User: An aspartate on one of the target's helices meets tyrosines and a lysine from a nanobody. The target is a DnaA C-terminal domain-containing protein from Caudoviricetes.

Target: MNCQKLKNDFINMKDKTLKEVCDILRKYDMNWEISLSYFVAGLFGVDRADMLSKDRSKDIVYARWFYWYVLREVCKKDYETIAQEVSIDDAIFVTSSIYQGISNMQELISSNSFYRDKWMIVKSMVSLKKPA

Starting nanobody: QVQLVESGGGLVRTGGSLRLSCAASGSSLSNYYVKWYRQAPGLQREWIATIYLFGVTEYASSVEGRFTGSRENEETVYLYLNNLEPEDTAVYYCEVVAVFGPESYWGQGTQVTVSS

Structure prediction before any mutation:
């Protein structure tokens, strides 16, 4: 597993063009979910570790919900799988919280252009990568 | 910090065409997407187009088929206005929005006037 190499490739994402980021994402087929967590944190300008924690700051919570939404819609994971995969160390998320967070983000995407635009960026990136 | 210059507005007859540009001074737009708006006198600002990266674009129904957004280089995004009608008369604005992070920047606008 190339987790440290993946982290190093994303550590300066704000200094990279979107094309360069997409090329890095194509490079890491087997770590797609890890790559997505760095990418989503970058889209929202939040710290990845905070996004994956139980931090309750509004901007962090919305980025976290967006990340879960991407896992659901791009990676096609069910809510239980998402809950298990995003629960790391002391940060435990139950399936009902995943469902509610994804539902809230769906509403934000449908009603708020900032979230809809970020979702459009994710969709355009996924179209270029073309998952197998 | 991004400083924007819209240009390409002017006076044109009905059925005519213009090319608007949104250019970043001293910066690349490679990590930004661009939204176009217009505001006619006495009306609210109206979203008309979004030019994402990688050729992805969206248009308001009022302009779809007549307006085309394009990224032709890293410094400038264009909006081609075709088959213009008097109802298209407005000040046109670009908003340049960061892909990474929450930042956005607005230009000061360029006037488009379509005579009958």

How do they fit together?

Reply: That aspartate is Asp117, which hydrogen-bonds to the nanobody's Tyr33 and Tyr52 and forms a salt bridge with its Lys35. Nearby, CDR3 reaches a hydrophobic patch. Numbering is sequential along each chain, not by an antibody scheme. All structures and binding effects here are computed, not measured in a laboratory. Each round mutates the nanobody and is compared with the parent sequence, the best design so far.

User: What does Gly101→Pro/Pro102→Ser do in CDR3? The glycine's backbone hydrogen-bonds to target Gly42, Leu43 and Lys118, while the proline grazes Phe114.

Reply: The predicted effect is negative. Ser102 bonds to Lys118, but Pro101 only rests against target Lys14, and the backbone bonds from nanobody positions 98, 99 and 101 vanish. Proline, rigid and lacking an amide hydrogen, probably cannot stand in for glycine.

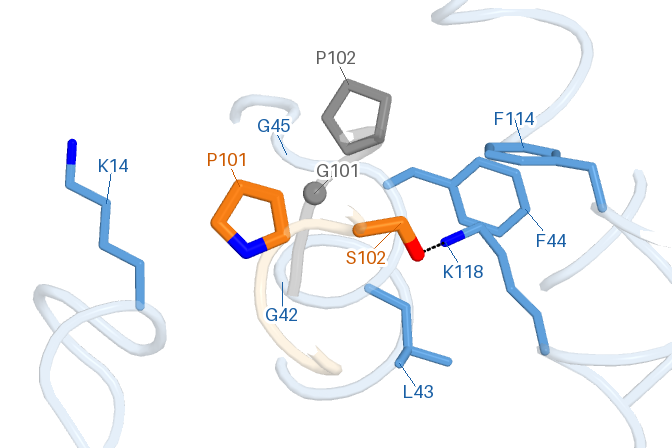
Gly101→Pro/Pro102→Ser near Gly42, Leu43 and Lys118, with old side chains gray, new ones orange and target residues blue. These views use one predicted model apiece and draw its polar contacts as dashes; a bond that most other predictions lack is treated as absent in the text.

User: And Tyr33→Gly/Tyr52→Glu? Besides bonding to target Asp117, these tyrosines lie against Ile121 and Met120, respectively.

Reply: The predicted effect is strongly negative, with no reliable binding arrangement. Losing both rings while placing an acid near Asp117 is the likely cause.

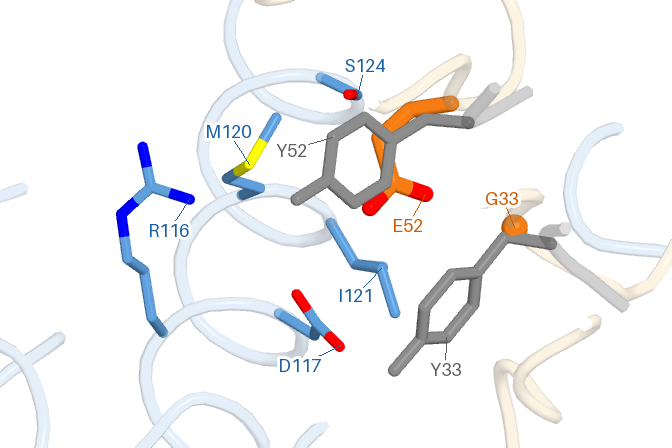
Tyr33→Gly/Tyr52→Glu near target Asp117, Met120 and Ile121.

User: What about Tyr33→Arg/Phe100→Trp? Tyr33 holds target Asp117, and Phe100 sits among Met13, Val21, Phe39, Gly42 and Leu43.

Reply: This has a large negative predicted effect, and the complex becomes uncertain. Tryptophan may crowd the patch, or arginine may replace the tyrosine ring poorly.

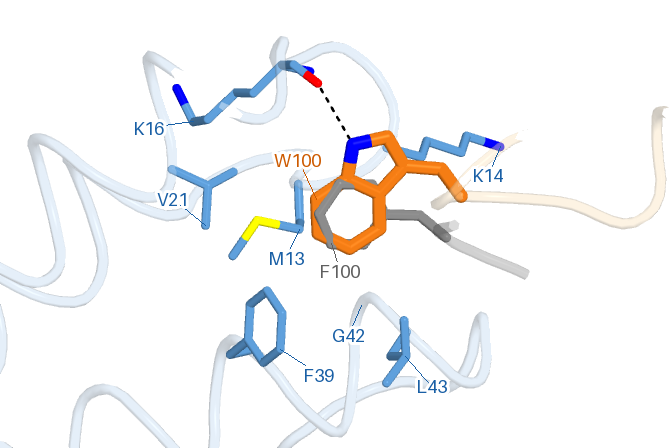
Phe100→Trp near target Met13, Phe39 and Leu43.

User: How does Tyr52→Lys/Phe54→Leu fare in CDR2? Tyr52 meets target Asp117 and Met120; Phe54 covers Leu18, Lys19, Cys22 and Leu128.

Reply: The prediction is sharply negative, with no trustworthy placement. Lysine could pair with Asp117, but perhaps cannot replace an aromatic face against Met120.

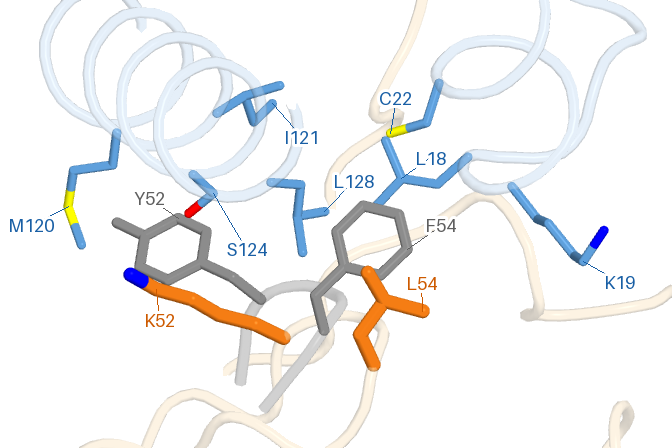
Tyr52→Lys/Phe54→Leu near target Leu18, Met120 and Leu128.

User: And Val56→Thr/Gly101→Pro? Val56 skims target Met120 and Ser124, while Gly101 bonds to Gly42, Leu43 and Lys118.

Reply: The predicted effect is strongly negative, and the docking is unresolved. Proline again is suspect, though threonine may contribute.

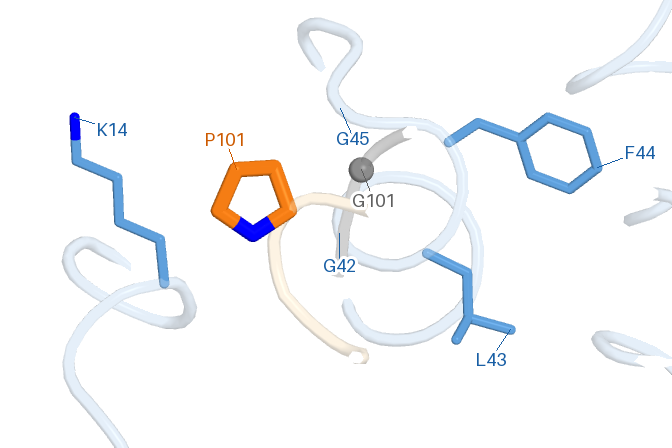
Gly101→Pro near target Gly42 and Leu43.

User: What of Ser30→Thr/Phe54→Met? Ser30 touches target Thr17, and Phe54 spans Leu18, Lys19, Cys22 and Leu128.

Reply: The predicted effect is neutral, so the parent sequence stays. Thr30 keeps Thr17, and Met54 keeps both leucines, suggesting that position 54 needs no ring.

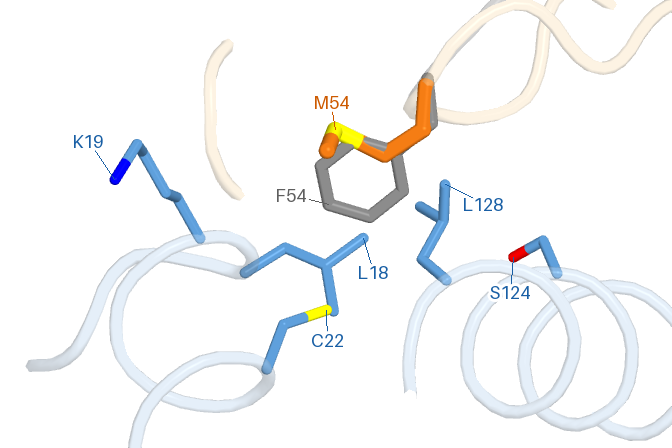
Phe54→Met near target Leu18 and Leu128.

User: Next is Asn31→Lys/Pro102→Ile. Asn31, in CDR1, touches target Thr17 and bonds to the backbone of Lys16 and Leu18; Pro102 brushes Phe114.

Reply: The predicted effect is positive, and both mutations enter the parent sequence. Lys31 lies along the target's Asp15, Lys16 and Thr17, while Ile102 settles against Phe114. A positive charge near the aspartate, better hydrophobic packing, or both may help.

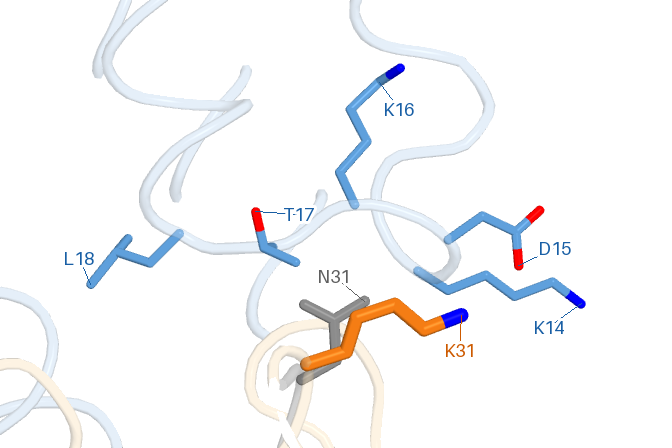
Asn31→Lys near target Asp15, Lys16 and Thr17.

User: What about Phe54→Leu/Ile102→Pro? Phe54 now contacts just Leu18 on the target, and Ile102 contacts Phe114.

Reply: Here the predicted effect is negative. Leu54 keeps Leu18 and adds Leu128, but Pro102 makes no lasting contact, so releasing Phe114 is the likelier cost.

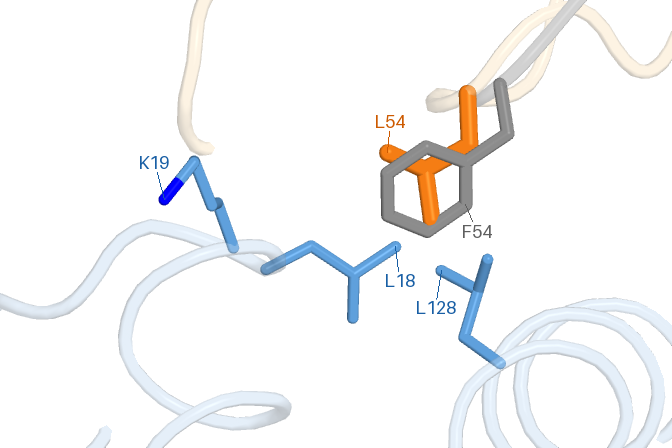
Phe54→Leu near target Leu18 and Leu128.

User: And Val56→His/Phe100→Arg? Val56 is at the edge of target Met120 and Ser124; Phe100 fills the hydrophobic patch, now including Leu18.

Reply: A large negative effect is predicted, without a dependable bound structure. Burying arginine's charge among nonpolar residues is probably costly, though histidine's share is unknown.

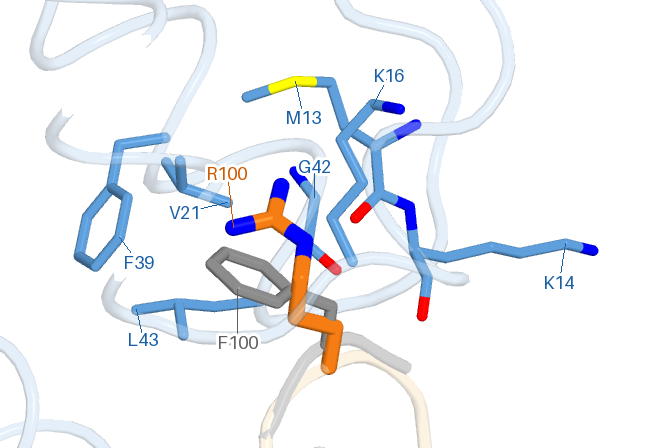
Phe100→Arg near target Val21, Phe39 and Leu43.

User: What happens with Tyr52→Trp/Val97→Ile? Tyr52 bonds to target Asp117 and leans on Met120, whereas Val97 has no consistent target contact.

Reply: The effect is predicted to be positive, making this the parent sequence. Trp52 gives up the hydrogen bond but spreads over Asp117, Met120 and Ile121, as nanobody Glu58 leaves Met120. The broader ring plausibly helps; Ile97 stays off the target but could act indirectly.

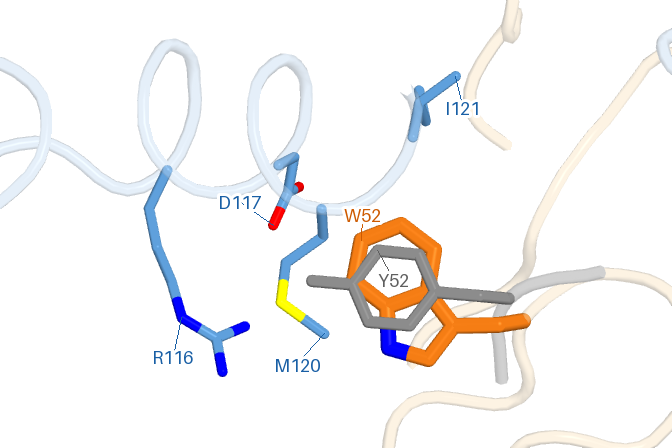
Tyr52→Trp near target Asp117, Met120 and Ile121.

User: And Lys31→Asn/Gly101→Arg? Lys31 runs along target Asp15 to Thr17, bonding to Asp15's backbone, and Gly101 bonds to Gly42, Leu43 and Lys118.

Reply: The predicted effect is strongly negative. Asn31 regains its earlier bonds, but Arg101 merely grazes target Lys14. The glycine's bonds disappear, as does nanobody Val99's bond to Lys118, suggesting that a side chain at 101 displaces the loop.

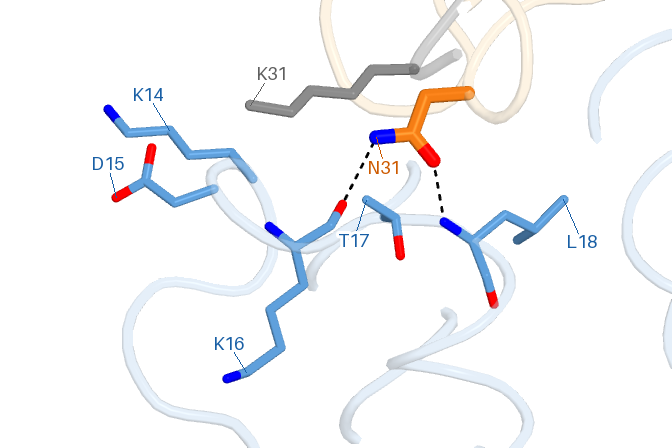
Lys31→Asn near target Asp15, Lys16 and Leu18.

User: How about Phe54→Trp/Val99→Ala? Phe54 rests on target Leu18; Val99 touches Ile121 and bonds through its backbone to Lys118.

Reply: The prediction is negative. Trp54 adds target Ile121 and Ser124, while Ala99 keeps the backbone bond but loses Ile121. Either alanine leaves a gap or tryptophan fits awkwardly, perhaps both.

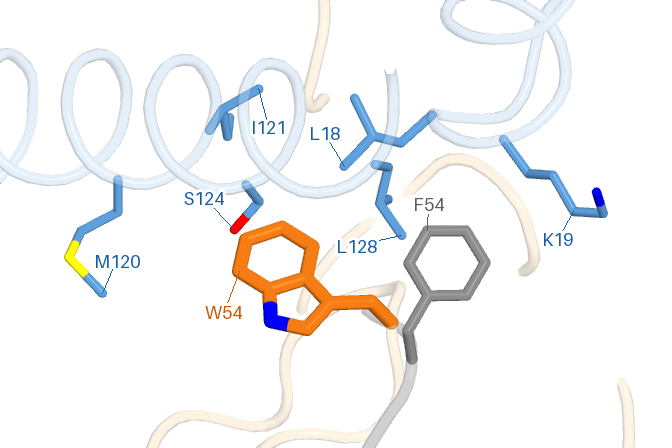
Phe54→Trp near target Leu18, Ile121 and Ser124.

User: And Trp52→Tyr/Gly101→Ser? Trp52 covers target Asp117, Met120 and Ile121, and Gly101 bonds to Gly42, Leu43 and Lys118.

Reply: The predicted effect is large and negative. Tyr52 bonds to Asp117 again, but Ser101 has no stable contact, Val99 loses target Lys118 and Ile102 loses Phe114. Even a small side chain seems to unseat CDR3.

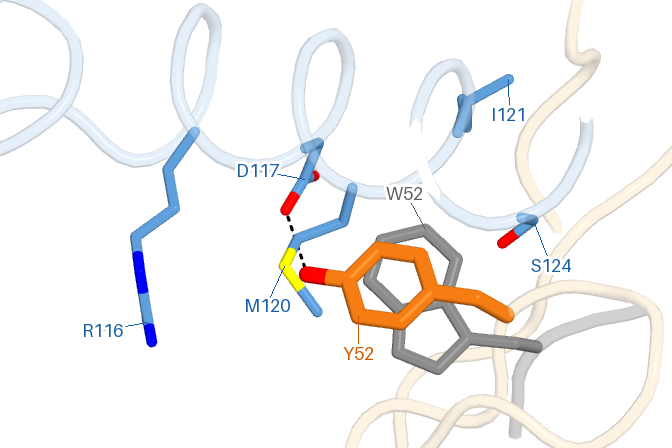
Trp52→Tyr near target Asp117, Met120 and Ile121.

User: What does Glu58→Tyr/Phe100→Leu do? Glu58 forms a salt bridge with target Arg116, and Phe100 occupies the hydrophobic patch.

Reply: Its predicted effect is strongly negative. Tyr58 trades the salt bridge for contact with target Met120. Leu100 keeps most of the patch, losing Leu18 and gaining Lys14. The missing charge pair or a looser fit could be responsible.

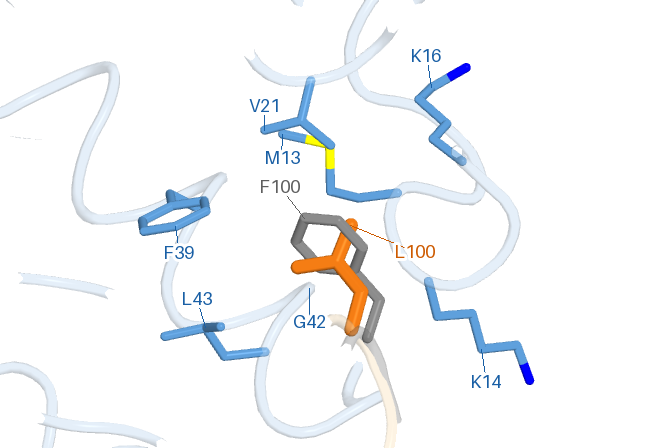
Phe100→Leu near target Met13, Val21 and Phe39.

User: And Leu53→Pro/Phe54→Leu? Leu53 currently has no steady hold on the target, and Phe54 touches Leu18.

Reply: A positive effect is predicted, and the parent sequence takes both. Pro53 meets target Leu18, while Leu54 bridges Leu18 and Leu128. Proline may also steady CDR2. Since Leu54 appeared in unfavorable pairs too, its value may depend on its partners.

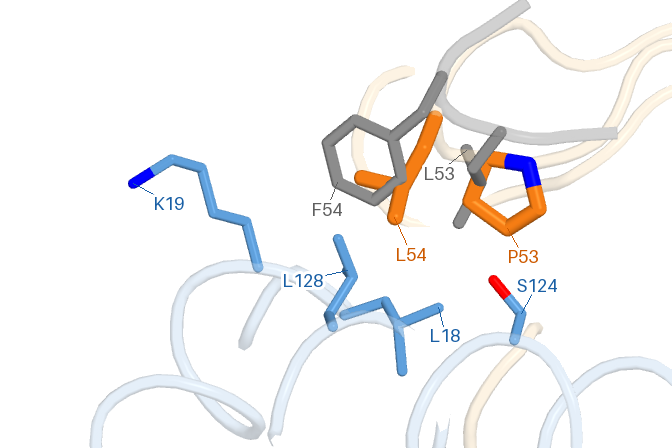
Leu53→Pro/Phe54→Leu near target Leu18 and Leu128.

User: What about Leu54→Ile/Gly101→Glu? Leu54 joins those target leucines, and Gly101 bonds to Gly42, Leu43 and Lys118.

Reply: The predicted effect is heavily negative, although nanobody Lys31 gains a salt bridge with Asp15. Ile54 loses Leu18. Glu101 touches target Lys14 and keeps Lys118, but its bonds to Gly42 and Leu43 are gone, as is Val99's to Lys118. Again the loop probably needs glycine.

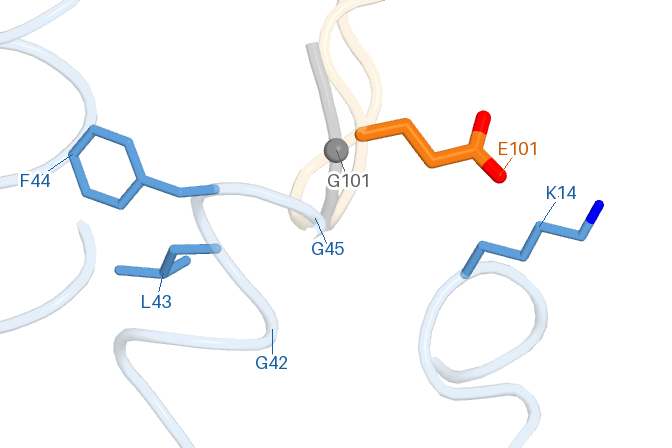
Gly101→Glu near target Lys14, Gly42 and Leu43.

User: Which design is best overall?

Reply: The one carrying Asn31→Lys/Tyr52→Trp/Leu53→Pro/Phe54→Leu/Val97→Ile/Pro102→Ile. It is predicted to bind far better than the starting nanobody, with a confidently modelled interface.

Final nanobody: QVQLVESGGGLVRTGGSLRLSCAASGSSLSKYYVKWYRQAPGLQREWIATIWPLGVTEYASSVEGRFTGSRENEETVYLYLNNLEPEDTAVYYCEVIAVFGIESYWGQGTQVTVSS

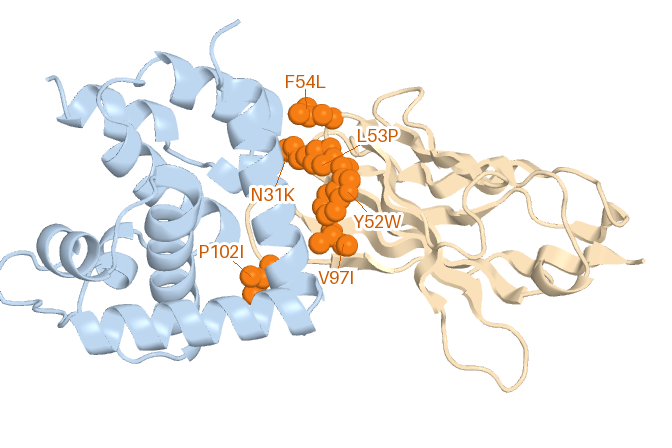
The final complex, target pale blue and nanobody pale orange, with side chains that differ from the start as orange spheres.

User: So what does this target want from a binder?

Reply: Mutations came in pairs, so individual roles are inferred. In CDR3, the predictions favor Phe100 in the hydrophobic patch and Gly101 bonding to the target's Gly42, Leu43 and Lys118, flanked by Val99 on Ile121 and Ile102 on Phe114.

Around target Asp117, they favor the nanobody's aromatic Tyr33 and Trp52 with positively charged Lys35, plus acidic Glu58 facing Arg116. Lys31 suits the target's edge at Asp15, and nonpolar Pro53 and Leu54 suit the surface formed by Leu18 and Leu128.

They argue against any side chain at nanobody position 101, replacing Phe100, removing the rings at 33 or 52, and giving up the salt bridge at 58.